# Mutating a minibinder against a Staphylococcus capitis NUDIX hydrolase

Target, a NUDIX hydrolase from Staphylococcus capitis (possibly one domain of it): MILQKTNLIPIFDRNFKNILMCKRINPPFKNMYNLIGGKVEESESIKSSVYREMLEDISLTCDDVILHPIMDITYYQDKKQIYVYSGILNKKIYTTCKL

Starting binder, 92 residues: GEIVVRADDDPVDRLVDLADRAPPVEERPDAEDDDIVYVEAADEPPSEEDLVALKALGAVLEERLRRRGKDPSRVVELFRRALKAAQSGPDQ

Predicted complex (target, then binder):
């Protein structure tokens, strides 16, 4: 069975008040929020993929957030595996999920 | 869908500690204003699997708080709002 590998990267602020998300700016989903994450490329480790997605999606690096593996989730019906990494924002960057 | 969860207890427990010790939302009078990072999102919305994965994390945190005899309502509400915000489409 070939599983598509993806990642998901919930990042919390130090007060556990917010979870960091991207706000969509283009139609058709303008003003809706997206989770941080994406596909794991064949040439990269899971760990490198989560830092790459964090940089691509929200322009944060390991200086801003240290990511740790939290859980792995396998969806056999959909042939998908999700690697969840999470972290706490190390410095005051004013990013928020508008809920 | 079958979910196989392998958790690293130390990072999970750190998140639980943070949630347990977090001040009430009203305690901070906005001295540290929230910002939204505006980026061009990928063309694809979050998958249903990603939403279930986020829900699973919330459930683990809730269970750990309940095991400690602590109120999980902040975790439950934060993840409920995050899941609602992440769902695509006009109605939630």
């Amino acid at each position: 069975m070939i599983l598509q590998k993806t990642n998901l990267i919930p990042i919390f602020d130090r007060n556990f008040k917010n979870i960091l998300m991207c706000k969509r700016i283009n139609p058709p989903f303008k003003n809706m929020y997206n989770l941080i994450g994406g596909k794991v490329e064949e040439s990269e480790s899971i760990k490198s993929s989560v830092y790459r997605e964090m940089l691509e999606d929200i322009s944060l690096t390991c200086d801003d957030v240290i990511l740790h593996p939290i859980m792995d989730i396998t969806y056999y019906q959909d042939k998908k595996q999700i690697y969840v990494y999470s972290g706490i924002l190390n410095k005051k960057i004013y990013t928020t999920c508008k809920l | 869908g079958e979910i196989v969860v392998r958790a690293d207890d130390d990072p999970v427990d750190r998140l639980v500690d943070l949630a347990d010790r977090a001040p009430p939302v009203e305690e901070r009078p906005d001295a540290e204003d929230d910002d939204i990072v505006y980026v061009e999102a990928a063309d694809e919305p979050p998958s249903e699997e990603d939403l279930v994965a986020l829900k699973a994390l919330g459930a683990v945190l809730e269970e750990r708080l309940r095991r400690r005899g602590k109120d999980p309502s902040r975790v439950v509400e934060l993840f409920r709002r995050a899941l609602k915000a992440a769902q695509s489409g006009p109605d939630q």

The site includes a target loop around Phe12 and Phe16, a stretch from Met21 to Leu35, and a strand running through Ile70 to Tyr75. The binder meets it with three helices, two strands and their connecting loops. Every structure and outcome here comes from prediction, and no binding was measured.

All mutations are in the binder. Each round is compared with the parent sequence, meaning the best design so far.

## Round 1

What is the effect of p.Arg28Trp, p.Glu32Lys and p.Ala86Gly together?

Result: The rank is about the same, so the parent sequence stays. In a binder loop, Trp28 lies against target Lys17, whereas arginine met Asn15. Lys32 loses the glutamate's faint contacts, and Gly86 in helix 3 remains peripheral. Exchanging such marginal contacts seems to matter little.

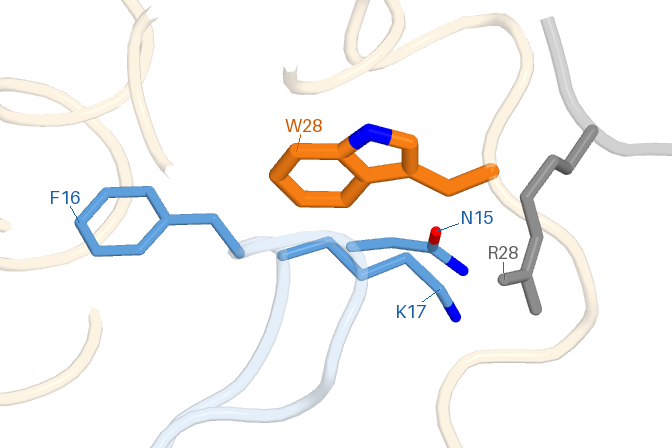
The p.Arg28Trp mutation near target Asn15, Phe16 and Lys17, with the old side chain gray, the new one orange and target residues blue. Each close-up shows one of several predicted models, with close polar atoms joined by dashes; some don't hold up in repeat predictions, and the text doesn't count them.

## Round 2

How does the binder fare with p.Arg14His, p.Phe79Glu and p.Gly89Ala?

Result: The calculation disfavors the set, and it is dropped. His14 in helix 1 gains target His68, and Ala89 still only grazes target Met32. In helix 3, Glu79 loses the phenylalanine's contact with target Phe12, while binder Leu18 leaves target Arg14 and Phe16. A charge beside this aromatic patch is a plausible cost, though it is not tested alone.

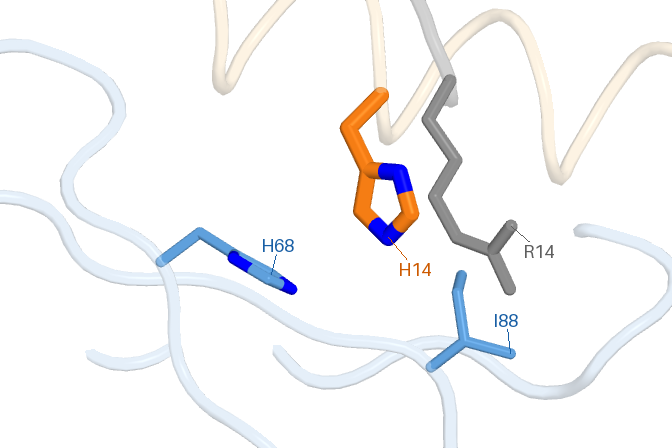
The p.Arg14His mutation with target His68 and Ile88.

## Round 3

What follows from p.Val4Gly and p.Glu44Met?

Result: Predicted affinity is essentially unchanged, and neither is kept. In strand 1, Gly4 gives up valine's contact with target Tyr76 but forms a backbone hydrogen bond with Thr74. At loop position 44, a backbone hydrogen bond moves from target Arg24 to Asn34. Gains and losses may cancel.

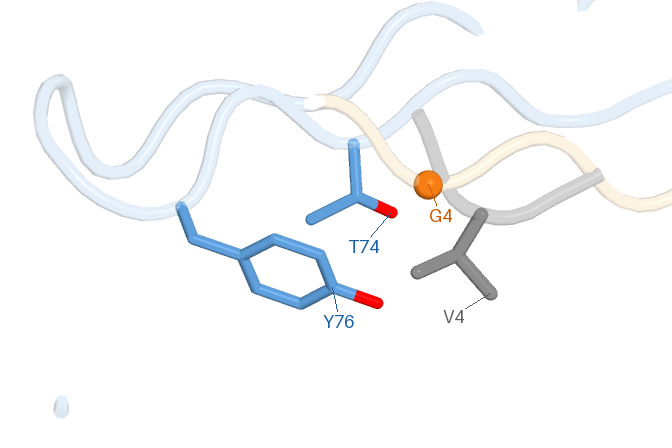
The p.Val4Gly mutation with target Thr74 and Tyr76.

## Round 4

What does p.Asp50Thr do in helix 2?

Result: Predicted affinity increases, and this becomes the parent sequence. Aspartate rested against target Leu8. Threonine instead contacts target Asn34 and Leu35 and hydrogen-bonds to the Leu35 backbone. Binder Pro45 also gains backbone hydrogen bonds to target Arg24 and Asn34. Threonine probably suits this spot because it offers a hydroxyl and a methyl group without placing a charge among leucines.

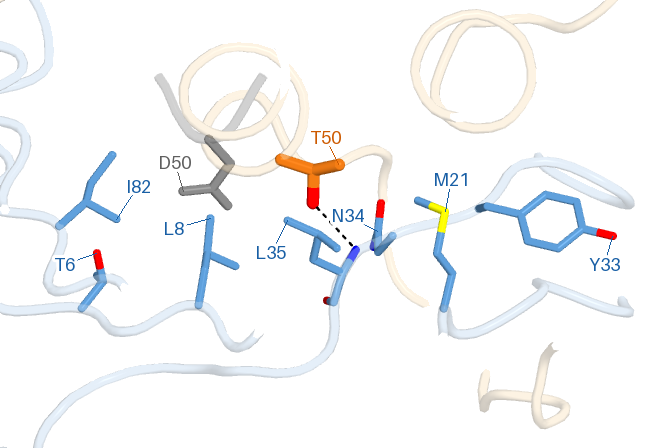
The p.Asp50Thr mutation with target Leu8, Asn34 and Leu35.

## Round 5

Where do p.Tyr38Val and p.Phe79Leu leave the design?

Result: It underperforms in silico, so both are discarded. In strand 2, Tyr38 lay against target Lys23 and Cys97, whereas valine only brushes Met21 and Lys23. Leu79 loses target Phe12, as Glu79 did. Since leucine is also hydrophobic, that contact may need phenylalanine's size or ring, although either mutation could cause the decline.

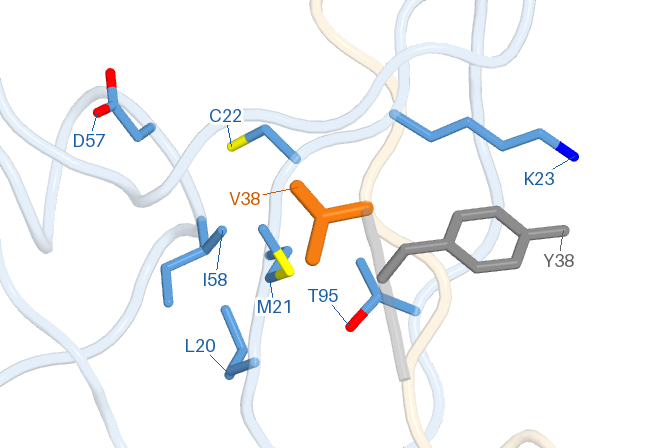
The p.Tyr38Val mutation with target Leu20, Met21, Cys22 and Lys23.

## Round 6

How do p.Asp8Tyr, p.Ile36Leu and p.Ala41Glu, all in loops, compare with the parent sequence?

Result: The variant is superior by the score, and all three are carried forward. Tyr8 keeps aspartate's backbone pairing and contact with target Ile70, extends over Pro69, Met71 and Asp72, and hydrogen-bonds to Asp72. A neutral ring plausibly suits this partly hydrophobic, partly acidic surface. Leu36 retains target Tyr33. Glu41 keeps the backbone pairing with target Lys23, adds one with Ile25 and touches Cys22. Their separate contributions are unresolved.

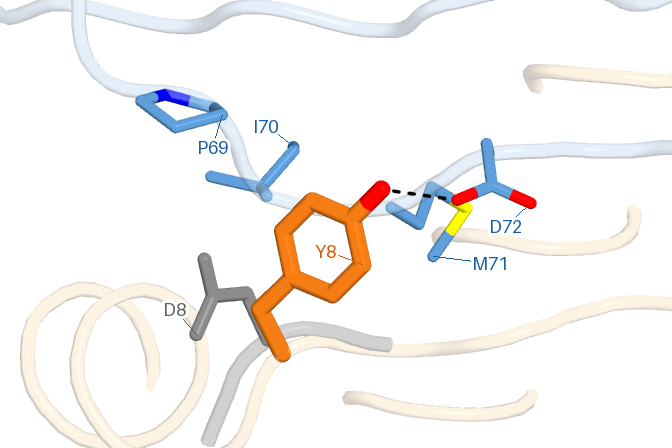
The p.Asp8Tyr mutation with target Pro69, Ile70, Met71 and Asp72.

## Round 7

What happens with p.Leu36Phe and p.Tyr38Ile?

Result: The two designs are level in silico, so the parent sequence stands. Phe36 leaves target Tyr33 for a broad patch including Phe12, Ile19, Leu20 and Leu89. Ile38 contacts target Leu20, Cys22, Ile58 and Cys97 and pairs with the Met21 and Lys23 backbone. The contacts do not explain why so much added packing brings no gain.

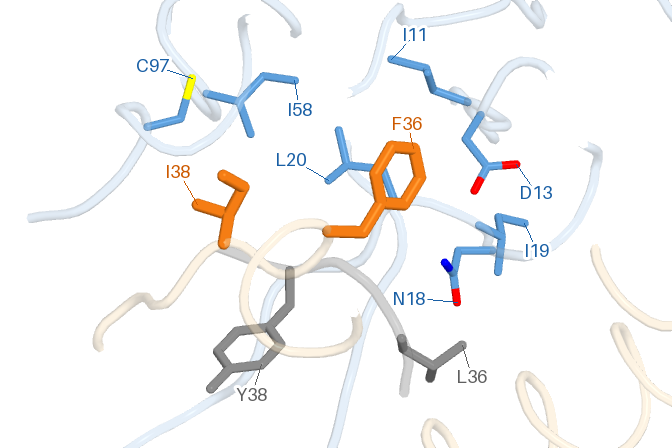
The p.Tyr38Ile and p.Leu36Phe mutations with target Ile11, Ile19, Leu20, Ile58 and Cys97.

## Round 8

What comes of p.Ile3Met and p.Leu15Phe?

Result: The calculation has no clear preference, and neither is adopted. Met3 in strand 1 keeps target Tyr75 and adds Ile73. Phe15 in helix 1 keeps target Phe12 and Ile70 and reaches Ser86, Gly87 and Ile88. The original hydrophobic side chains may already do what is needed.

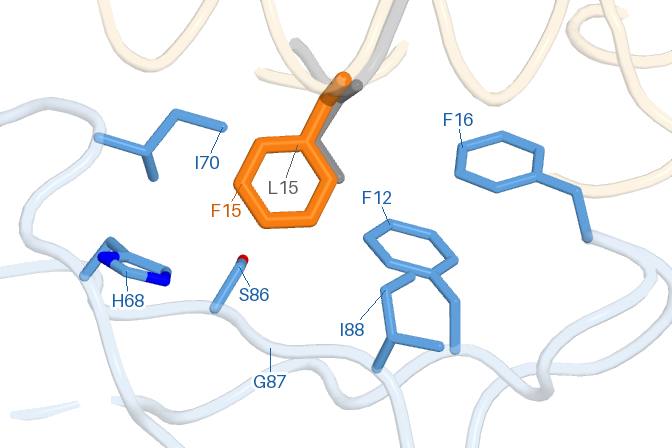
The p.Leu15Phe mutation with target Phe12, Ile70, Ser86 and Ile88.

## Round 9

What if p.Tyr8Asp, p.Glu41Ala and p.Thr50Asp restore three starting residues?

Result: Predicted affinity decreases, so Tyr8, Glu41 and Thr50 remain. Asp8 holds only target Ile70, Ala41 loses the backbone pairing with target Lys23 and Ile25, and Asp50 abandons target Asn34 and Leu35 for Leu8. This agrees with rounds 4 and 6, but cannot show whether positions 8 and 41 each matter.

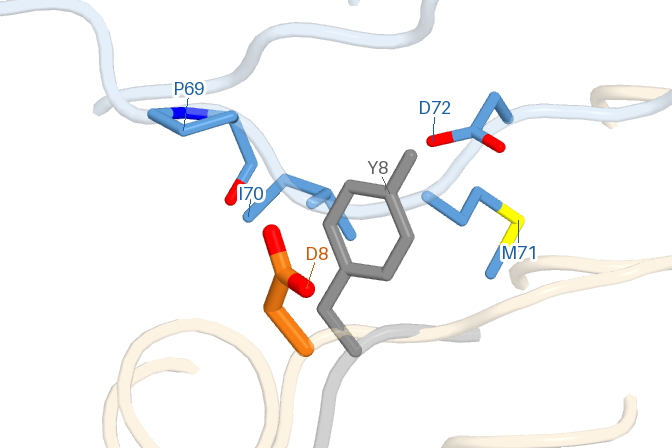
The p.Tyr8Asp mutation with target Pro69, Ile70, Met71 and Asp72.

## Round 10

How does helix 2 respond to p.Val52Leu and p.Ala53Asp?

Result: The design ranks lower and is set aside. Leu52 contacts target Tyr75, whereas valine met Ile73. Ala53 sat loosely among target Leu8, Leu35, Ile73 and Val84, and aspartate now presses against Leu8 and hydrogen-bonds to Tyr75. That bonding may not repay the cost of a charge in hydrophobic surroundings. Binder Val5 and Ala7 also lose target Met71, so the cause is uncertain.

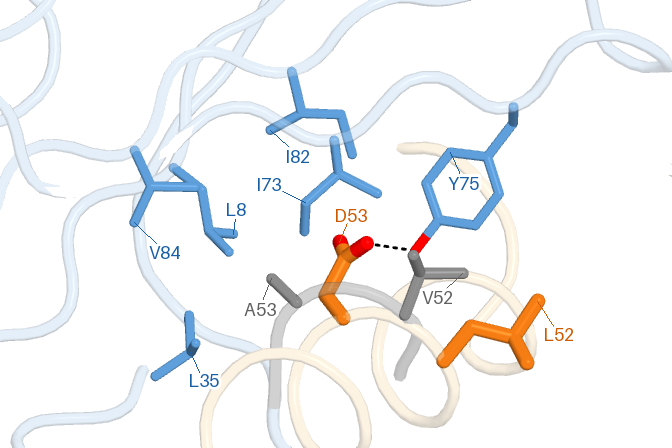
The p.Ala53Asp and p.Val52Leu mutations with target Leu8, Leu35, Ile73 and Tyr75.

## Round 11

What do the smaller side chains of p.Ile3Ser and p.Glu49Asp do?

Result: Predicted affinity holds roughly steady, and the parent sequence is retained. Ser3 still touches target Tyr75. In helix 2, Asp49 loses target Leu8 but preserves the Ile82 contact and the salt bridge to Lys80. Both positions appear to tolerate shortening.

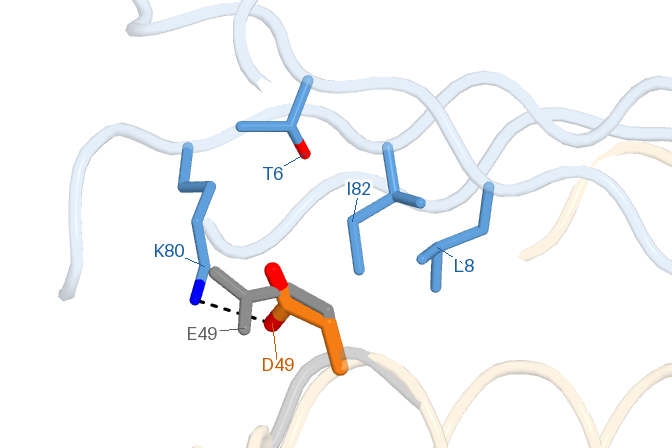
The p.Glu49Asp mutation with target Leu8, Lys80 and Ile82.

## Round 12

How do the adjacent loop mutations p.Glu41His and p.Ala42His perform?

Result: They are comparable to the parent sequence by the score and are not kept. His41 pairs with the backbone of target Lys23 but loses Ile25 and Cys22. His42 picks up Cys22, which may compensate. Position 41 does not seem to require a negative charge.

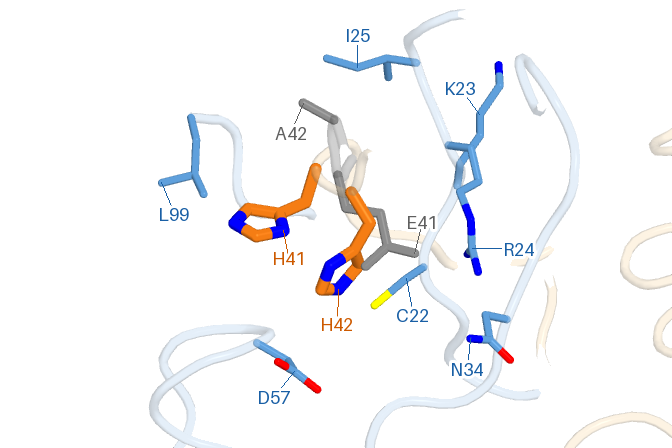
The p.Glu41His and p.Ala42His mutations with target Cys22, Lys23 and Ile25.

## Round 13

What is the effect of p.Ala86Gln in helix 3?

Result: The rank hardly moves, so alanine stays. It only skims target Met21, Met32 and Tyr33, whereas glutamine rests on Tyr33 and hydrogen-bonds to Asn34. A bond at the interface's edge may do little more than replace one with water.

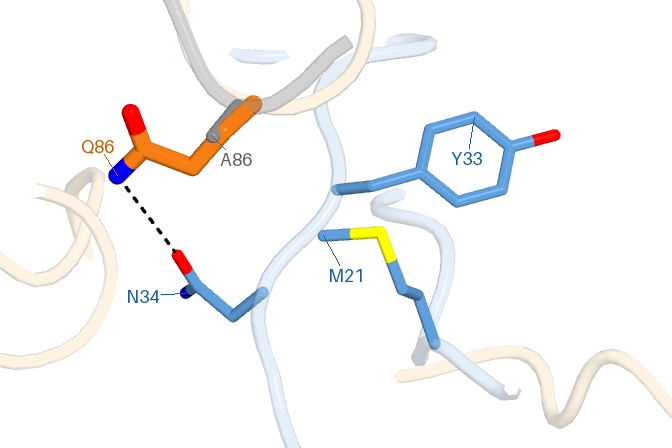
The p.Ala86Gln mutation with target Met21, Tyr33 and Asn34.

## Round 14

How does the design fare with p.Gly1Pro and p.Ala19Ile?

Result: It outperforms the parent sequence in silico and replaces it. At the N-terminus, Pro1 loses glycine's backbone hydrogen bond to target Gln77 and only grazes Tyr76. In helix 1, Ile19 contacts target Phe16 as alanine did, and binder Leu15 and Ala22 now join it there. A fuller hydrophobic enclosure of that ring is a reasonable explanation, but neither mutation is tested alone.

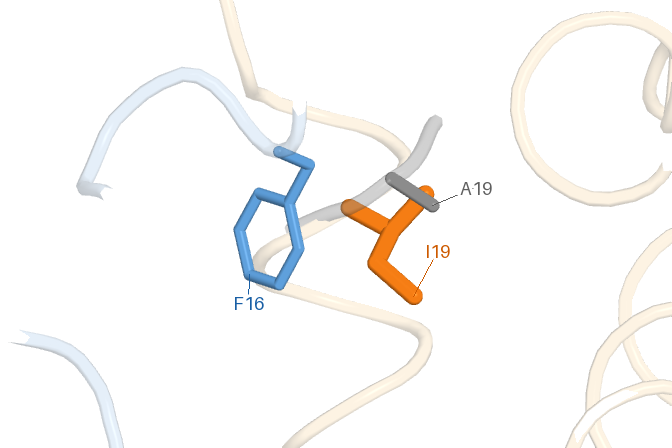
The p.Ala19Ile mutation with target Phe16.

## Round 15

What follows from p.Asp33Gly, p.Leu36Phe and p.Glu49Arg?

Result: The calculation neither favors nor disfavors them, and none is carried forward. In its loop, Gly33 loses a faint contact with target Lys17. Phe36 trades target Ile93 for the patch around Phe12 and Leu20, again without a net gain. Arg49 forfeits the salt bridge to target Lys80 but hydrogen-bonds to Thr6 and the Asn7 backbone, suggesting that the bridge is replaceable.

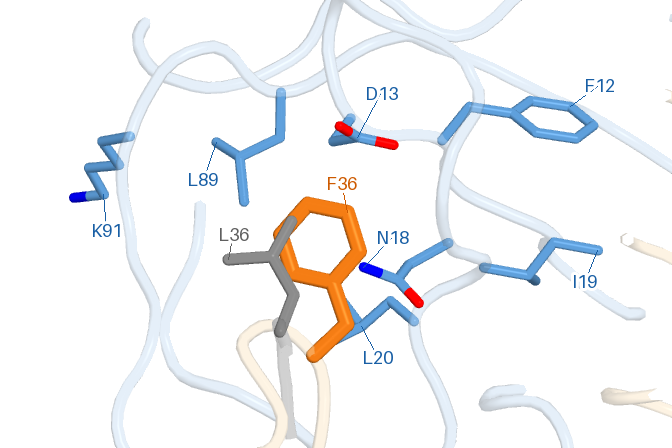
The p.Leu36Phe mutation with target Phe12, Asn18, Leu20 and Leu89.

## Round 16

What does p.Tyr38Ala do on its own?

Result: Predicted affinity is about the same, and Tyr38 stays. Alanine loses target Leu20 and Cys97, keeps Ile58 and adds Cys22. Its backbone pairs with target Met21 as well as Lys23. The ring appears dispensable here, which shifts suspicion in round 5 toward p.Phe79Leu, although that round had a different parent sequence.

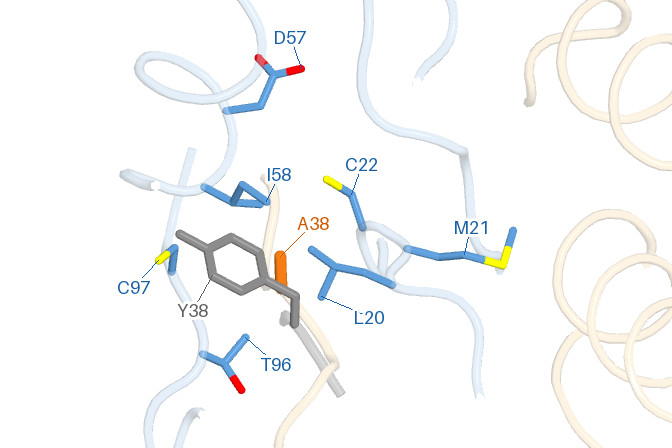
The p.Tyr38Ala mutation with target Leu20, Met21, Cys22, Ile58 and Cys97.

## The best design

The design from round 14 ranks far higher than the start and has a confidently predicted interface. It carries p.Gly1Pro, p.Asp8Tyr, p.Ala19Ile, p.Ile36Leu, p.Ala41Glu and p.Asp50Thr.

Final sequence: PEIVVRAYDDPVDRLVDLIDRAPPVEERPDAEDDDLVYVEEADEPPSEETLVALKALGAVLEERLRRRGKDPSRVVELFRRALKAAQSGPDQ

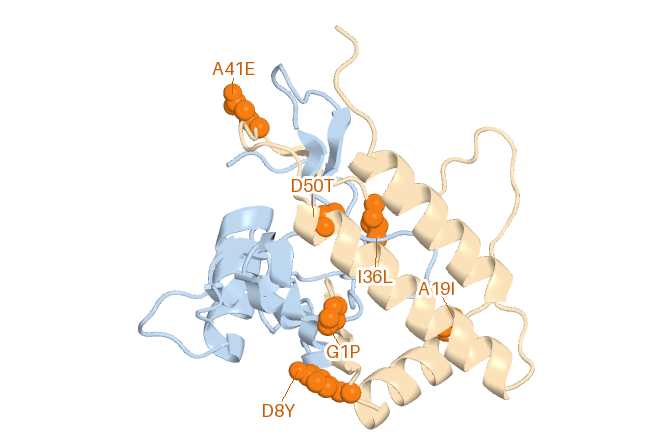
The final complex, with the target pale blue, the binder pale orange and side chains that differ from the start as orange spheres.

## What this target wants

The predictions favor backbone pairing with the target's Ile70 to Tyr76 stretch and with Lys23, supported by well-placed side chains. The clearest preference is threonine over aspartate at binder position 50, bonding to the backbone of target Leu35. With less certainty, they favor tyrosine at binder position 8 over target Pro69 to Asp72, and hydrophobic residues at binder positions 15, 18, 19, 78 and 79 around target Phe12 and Phe16.

Binder positions 3, 36, 49 and 86 appear permissive, as does 38 when its backbone pairs with the target, and extra contacts there bring no predicted gain. The calculations argue against aspartate at binder position 50 and, from combined mutations only, against aspartate at 53 or replacing Phe79 with glutamate or leucine.